# Design review: a minibinder against PduM

The target was the microcompartment protein PduM from Lactobacillaceae.

Target sequence: MDNLVQQVMQRLEERKHTSVEVTFNHQVAPPSEQIFLRNGKVILKDISIELITDLYSMEKTNAWVKWVLEGISYDVKFYFLINEQMVNFIPRMMILDWPILFVVNNESPVIASYNRIITREEIAAKPDKSILVRYQKQHITDEALDICNYKKIKIKIRTEENCIWRE

Starting binder sequence: MARYNGVSPAMIKFIEREDEYVRANEDVARREREKRNRIYYKRAKAKGIKAFKTARDYYIKKLAEAIALGTDDLDDKDLRR

Co-folded model of the target and the binder:
């Protein structure tokens, strides 16, 4: 009995610290859901804007969307690898509300803020080298801008003209 | 202890840096994750997406199976396919 319980605890702890990298390809089936039992972290590379669009819409007829949604239900931490040009195509609310971390160039997490006024305190709590997606109507204080410069946080302003998502 | 299956060196470094950040900001990271999960699941439920599954539930099932069979080891052979 205690040996079996110990094996369960060990496997859950190992899973928490196990990562796997998966290549998106719309022409092949996604990996088995068994991958989510062994890996608590999944890195998805070569993703497309269409995948992001279908996932945000929760389009379950897309097999890769269904697979990501299942992984989220297993409490898997997803890392979506993108390039800088793709940042403008990610819904800001997806950056804020979804348990997916978008990572530019294997280095820069993409972040955003719920607050109309973005303060020094909020920026101080963010990772260095982040890319902050700021909506046009949000205000960043001068003190917050100074911290962005210190932490090498790049700011991308989202306007109605350069945003494909309304809201 | 950490294992990286097919993960590029750059992403290994990113994940290790993120893990250090989370450990140093444990309370903030936990509250943000809990808020994000709550908001996601509210939206997912509205779209008819299933409630939370966990790897813990799978392993509890395997534990129950091992007890019923009287074995001393978990059988997770299916995870290797």
């Amino acid at each position: 009995m205690d040996n079996l319980v110990q094996q369960v605890m060990q496997r859950l702890e190992e899973r928490k610290h196990t990562s796997v990298e998966v290549t998106f390809n719309h022409q092949v089936a996604p990996p088995s859901e068994q991958i989510f039992l062994r890996n608590g972290k999944v890195i998805l590379k070569d993703i497309s804007i269409e995948l992001i669009t279908d996932l945000y819409s929760m389009e379950k007829t897309n097999a890769w969307v269904k697979w990501v949604l299942e992984g989220i239900s297993y409490d898997v931490k997803f890392y979506f690898l993108i390039n800088e040009q793709m940042v403008n195509f990610i819904p800001r609310m997806m950056i804020l509300d979804w348990p997916i971390l978008f990572v530019v160039n294997n280095e820069s997490p993409v972040i955003a803020s719920y607050n109309r006024i973005i303060t020094r305190e909020e920026i101080a709590a963010k990772p260095d080298k982040s890319i902050l997606v700021r909506y046009q109507k949000q205000h960043i204080t001068d003190e917050a801008l100074d911290i962005c410069n210190y932490k090498k946080i790049k700011i991308k302003i989202r306007t109605e003209e350069n945003c494909i998502w309304r809201e | 202890m950490a294992r990286y299956n097919g993960v590029s060196p750059a992403m290994i470094k990113f994940i290790e840096r993120e893990d250090e950040y989370v450990r140093a900001n444990e309370d903030v990271a936990r509250r943000e994750r809990e808020k994000r999960n709550r908001i996601y699941y509210k939206r997912a439920k509205a779209k008819g997406i299933k409630a939370f599954k966990t790897a813990r539930d799978y392993y509890i099932k395997k534990l129950a199976e091992a007890i019923a069979l009287g074995t001393d080891d978990l059988d997770d052979k299916d995870l290797r396919r």

All structures here were computed, and every effect on binding is a prediction drawn from them rather than a measurement.

## 1. Candidate Y40F

With Y40F in place, predicted binding was about the same as for the starting design. Tyr40, on the binder's second helix, lay against target Met58, Ile72, Trp98 and Pro99. Phenylalanine kept that hydrophobic patch and also reached target Leu69, suggesting that the hydroxyl was dispensable in this pose. The starting design remained the incumbent.

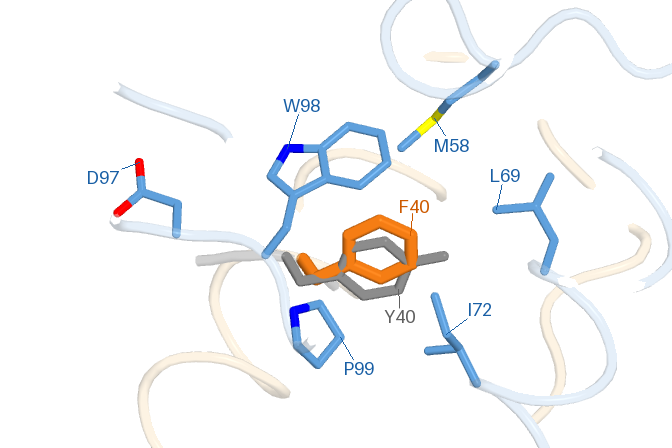
Y40F, with the old side chain in gray, the new one in orange, and target Met58, Leu69, Ile72, Asp97, Trp98 and Pro99 in blue. Each close-up shows one of several predicted models, with close polar atoms joined by dashes; the text follows the consensus of the predictions, so the two can differ.

## 2. Candidate R3Q

Following R3Q, the binder was expected to hold the target about as tightly as the incumbent did. Arg3, in the binder's strand, paired with the backbone of target His17 and Ser19 and rested against Thr18. Glutamine did the same, probably because main-chain pairing did not require arginine's charge. The substitution was not kept.

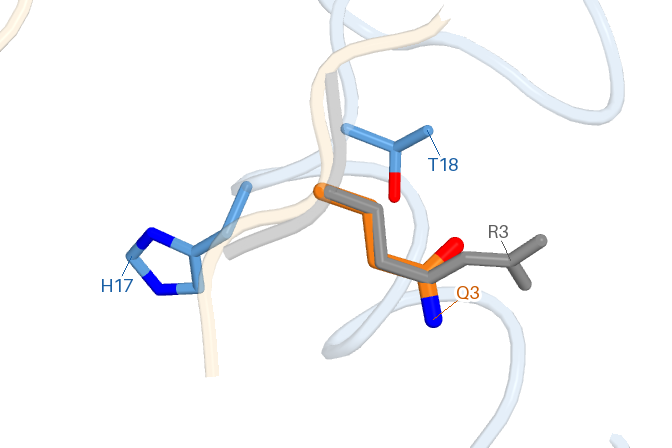
R3Q beside target His17 and Thr18.

## 3. Candidate D73N

The D73N candidate was compared with the incumbent, and its predicted binding was judged equivalent. Binder Asp73, in a loop, had no consistent partner, and asparagine only grazed target Leu4 and Gln7. New contacts elsewhere, including a salt bridge from binder Lys53 to target Glu33, brought no evident benefit, and the incumbent stood.

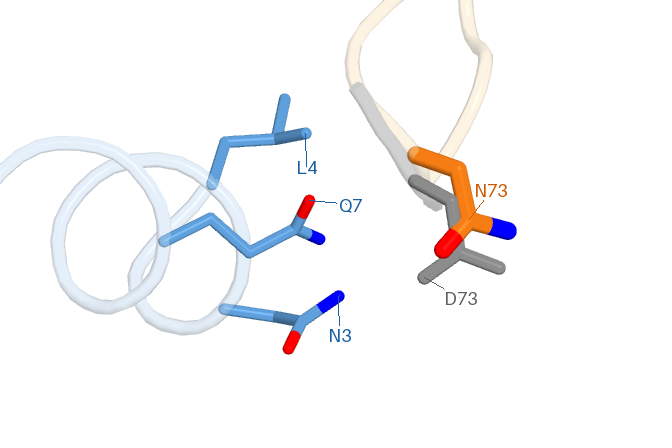
D73N with target Asn3, Leu4 and Gln7.

## 4. Candidate A10G, R17L

For A10G with R17L, modelled binding stayed put. In the first helix, glycine gave up most of Ala10's contact with target Asn106. Leucine removed Arg17's hydrogen bond to the backbone of target Glu107, but also removed a positive charge near target Lys129. Those effects may have offset each other, though neither substitution was tested alone. Neither was retained.

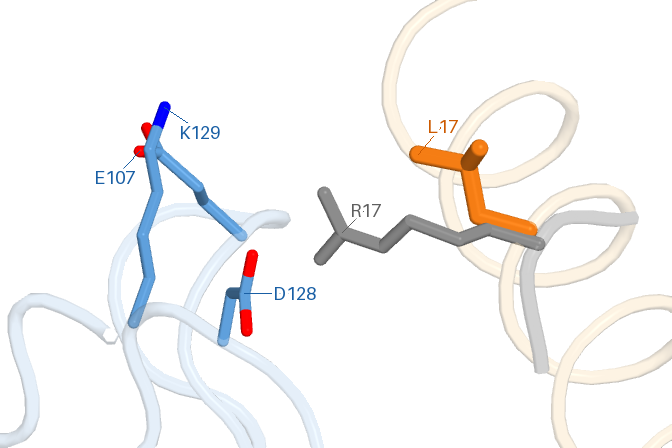
R17L with target Glu107, Asp128 and Lys129.

## 5. Candidate A44K

A44K made the binder bind better in the prediction. Ala44, on the second helix, had only brushed target Met58, and lysine found no lasting partner, so direct contacts did not explain the gain.

The pose shifted, however. Binder Glu32 traded its salt bridge with target Lys126 for one with Lys77, binder Lys35 hydrogen-bonded to the backbone of target Leu96, and binder Glu18 moved its packing from target Tyr79 to Leu101. The long, charged side chain may have favored a different seating of the helix. This candidate became the incumbent.

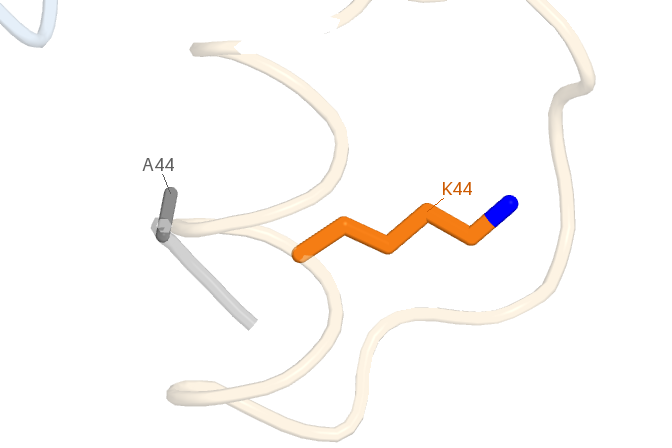
A44K, with the old binder laid onto the new pose and no target residue near enough to draw.

## 6. Candidate N5Y

With N5Y in place, predicted binding fell. Asn5, in the binder's strand, paired with the backbone of target Ser19 and Glu21, while its side chain hydrogen-bonded to target Asn39 and the Ser19 backbone. Tyrosine preserved the pairing and lay against target Thr18 and Val20, but lost the side-chain bonds. A bulky ring seemed to suit this site less well than a compact amide, and Asn5 stayed.

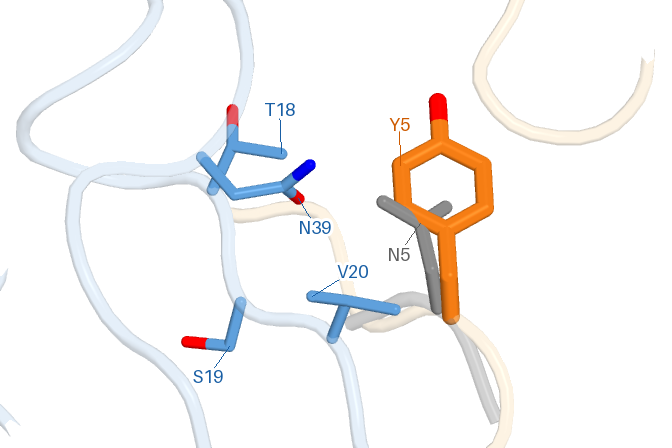
N5Y beside target Thr18, Ser19, Val20 and Asn39.

## 7. Candidate N5Y, D76N

With N5Y and D76N together, computed binding was weaker than for the incumbent. Binder Tyr5 again lacked the amide's hydrogen bonds. In the fourth helix, Asn76 gained a hydrogen bond to target Asn39 where aspartate had made no regular contact, and the pose shifted. The result resembled N5Y alone, suggesting that the new bond could not compensate. Both substitutions were dropped.

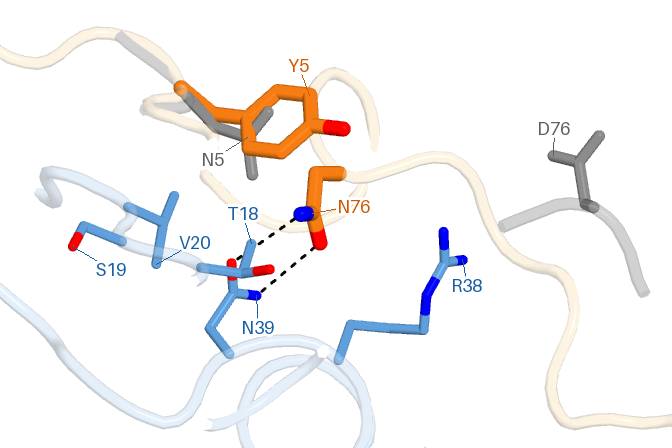
N5Y and D76N with target Thr18, Ser19, Val20, Arg38 and Asn39.

## 8. Candidate A2H, A55R

Following A2H and A55R, the binder was predicted to bind far less tightly. His2, near the binder's N-terminus, made fuller contact with target His17 than alanine had. Ala55, on the third helix, had sat against target Ser73 and Asp75; arginine kept the Ser73 contact and formed a salt bridge with target Glu70.

The pose moved, and binder Tyr4, Glu32 and Lys35 lost their respective contacts with target Ser19, Lys77 and Leu96. Arginine may have been too large for a closely seated position, although its effect was not isolated. The incumbent was unchanged.

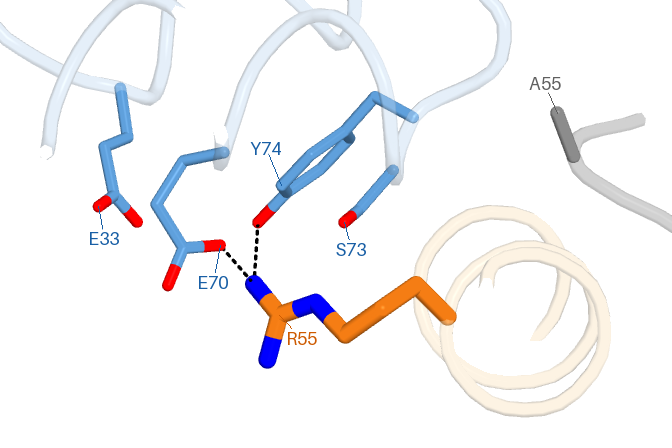
A55R with target Glu33, Glu70, Ser73 and Tyr74, with the old binder laid onto the new pose.

## 9. Candidate F14V, D19L

The candidate carrying F14V and D19L was set against the incumbent, and its modelled binding was judged far worse. Phe14, on the first helix, had spanned target Tyr79, Leu101, Val103, Glu107 and Pro109, whereas valine reached only Val103 and Glu107. Binder Leu19 still touched target Lys41 but could not reproduce aspartate's salt bridge. An underfilled hydrophobic patch and a lost charge pair were both plausible causes. Neither substitution went forward.

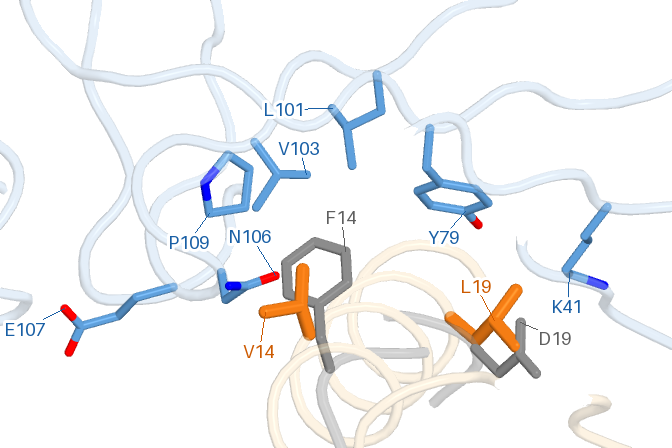
F14V and D19L with target Lys41, Tyr79, Leu101, Val103, Glu107 and Pro109.

## 10. Candidate R3K, L74K

For R3K with L74K, predicted binding held steady. Binder Lys3 preserved the backbone pairing with target His17 and Ser19, as glutamine had. In a binder loop, Leu74 had no stable contact, and lysine only skimmed target Arg38. The interface changed little, and the incumbent was retained.

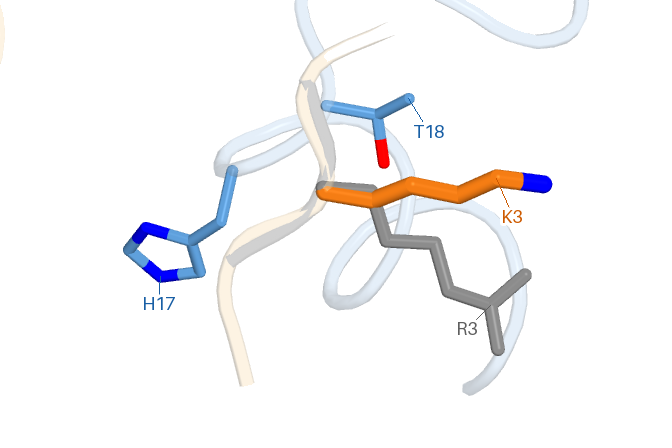
R3K beside target His17 and Thr18.

## 11. Candidate E18Y, L74K

E18Y with L74K made the binder bind worse in the model. Glu18, on the first helix, had formed a salt bridge with target Lys77 and a hydrogen bond with Tyr79. Tyrosine lost both and lay against target Leu101 and Pro109, while the backbone of binder Lys74 bonded to target Arg38. Since L74K had been tolerated alongside R3K, the likelier cause was a large neutral ring fitting poorly at position 18. The pair was set aside.

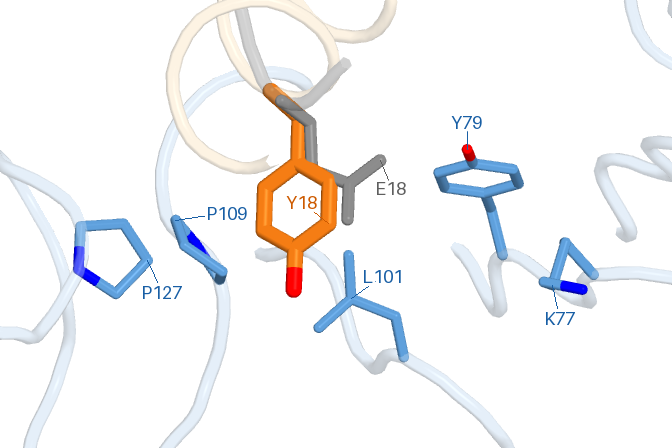
E18Y with target Lys77, Tyr79, Leu101, Pro109 and Pro127.

## 12. Candidate Y21R, Y41F

With Y21R and Y41F in place, predicted binding rose. Tyr21, on the first helix, had hydrogen-bonded to the backbone of target Ala125 and touched Lys126 and Pro127; arginine kept only Pro127. Position 41, on the second helix, made no persistent target contact with either side chain.

Binder Met11 gained packing against target Val103, but binder Asn5 lost its side-chain hydrogen bonds and Ser8 lost its bond to target Glu21. These contacts did not explain the improvement, and neither substitution could be credited alone. Both joined A44K in the new incumbent.

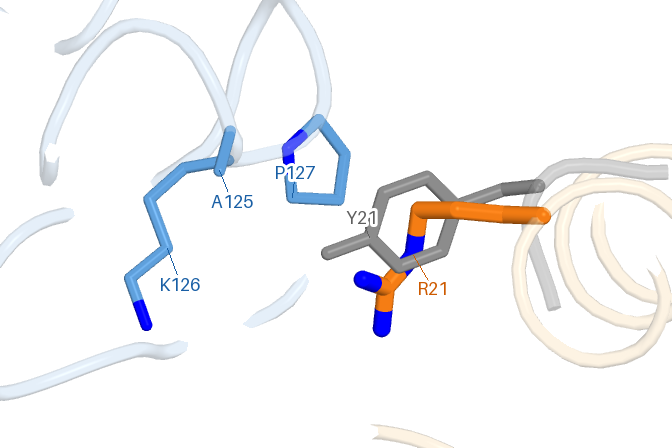
Y21R beside target Ala125, Lys126 and Pro127.

## 13. Candidate N5Y, D57E

With N5Y and D57E introduced, computed binding was far weaker than for the incumbent. Position 57, on the third helix, had no regular partner before or after. Binder Tyr5 kept the strand pairing and reached target Thr18, while binder Arg3 lost its own contact there. Because this incumbent already lacked the Asn5 side-chain bonds, their loss could not explain every N5Y result; poor accommodation of the ring was the more consistent inference. Neither change was kept.

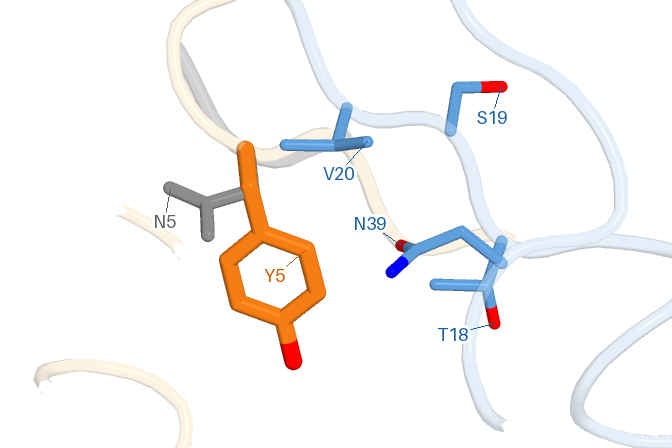
N5Y with target Thr18, Ser19, Val20 and Asn39.

## 14. Candidate N5Y, Y40F

Following N5Y and Y40F, the binder was expected to bind far less tightly. Binder Tyr5 again met target Thr18 as binder Arg3 left it. In the incumbent, Tyr40 rested against target Ser73, but Phe40 occupied the target patch of Met58, Leu69, Ile72, Trp98 and Pro99. N5Y was a likely contributor given its history, and the rearrangement around position 40 may have added to the cost. The incumbent stood.

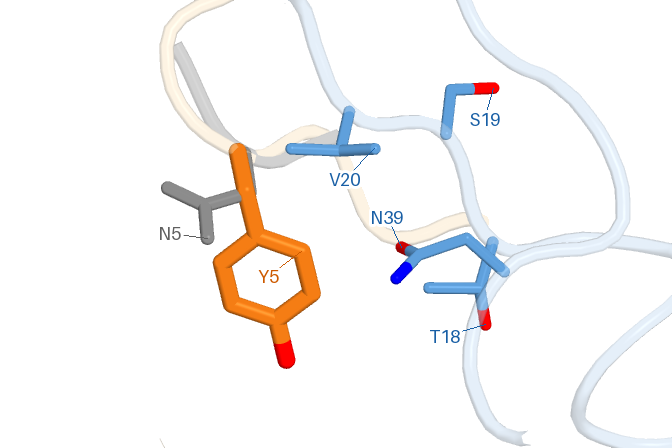
N5Y alongside target Thr18, Ser19, Val20 and Asn39.

## 15. Candidate K35R, Y40F

The candidate with K35R and Y40F was weighed against the incumbent, and its predicted binding was judged worse. On the second helix, Arg35 kept lysine's bond to the backbone of target Leu96 and added a salt bridge to Asp97 and a hydrogen bond to Tyr114, but gave up packing on target Trp98 and Pro99.

Binder Phe40 again took the hydrophobic patch, and binder Arg36 lost contact with target Ile72. Y40F may have been harmless when position 40 already occupied that patch, yet disruptive once binder Ile39 held it. K35R could also have been responsible, and neither was adopted.

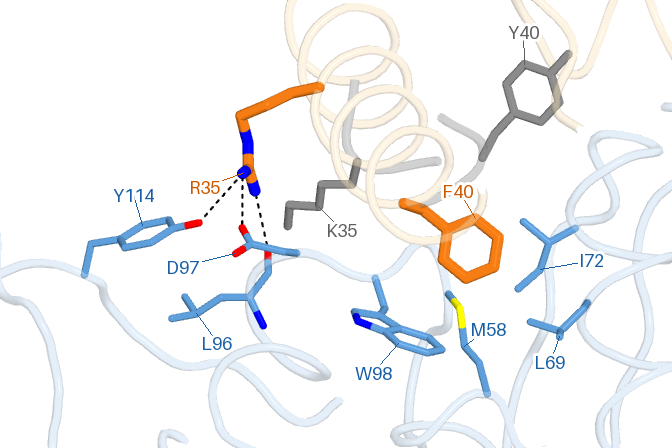
K35R and Y40F with target Met58, Leu69, Ile72, Leu96, Asp97, Trp98 and Tyr114, with the old binder laid onto the new pose.

## The final design

The best design was candidate 12, carrying Y21R, Y41F and A44K. Its predicted binding was far better than that of the starting design, and its interface was modelled with confidence.

Final binder sequence: MARYNGVSPAMIKFIEREDERVRANEDVARREREKRNRIYFKRKKAKGIKAFKTARDYYIKKLAEAIALGTDDLDDKDLRR

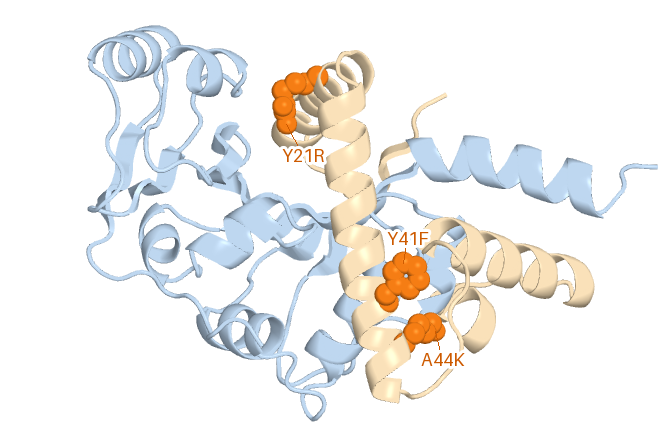
The final complex, with the target in pale blue, the binder in pale orange and the side chains that differ from the start as orange spheres.

## What the predictions favored

The predictions favored a binder strand paired with the backbone of target His17, Ser19 and Glu21. Binder position 3 accepted arginine, glutamine or lysine, while position 5 consistently did better with compact asparagine than with tyrosine.

On the first helix, hydrophobic Met11, Phe14 and Ile15 covered the target surface around Ile43, Tyr79 and Val103. Paired substitutions pointed toward keeping a large aromatic at 14, glutamate at 18 and an acid at 19 facing target Lys41, although Glu18 no longer made its polar contacts in the final model.

On the second helix, Ile39 filled the target patch around Met58, Ile72 and Trp98, with Lys35 alongside. Basic binder residues met target acids: Arg36 paired with Asp75, and Arg43 and Lys47 with Glu70. The third helix placed small Ala55 against target Ser73, and Tyr59, Leu63 and Ile67 along the target's N-terminal helix. Most of these positions were never varied.

The predicted gains came from substitutions with little direct target contact, so peripheral positions deserved attention. The predictions argued against tyrosine at 5 and, less certainly, against bulk at 18 or 55, a smaller side chain at 14, and new salt bridges made at the expense of established packing.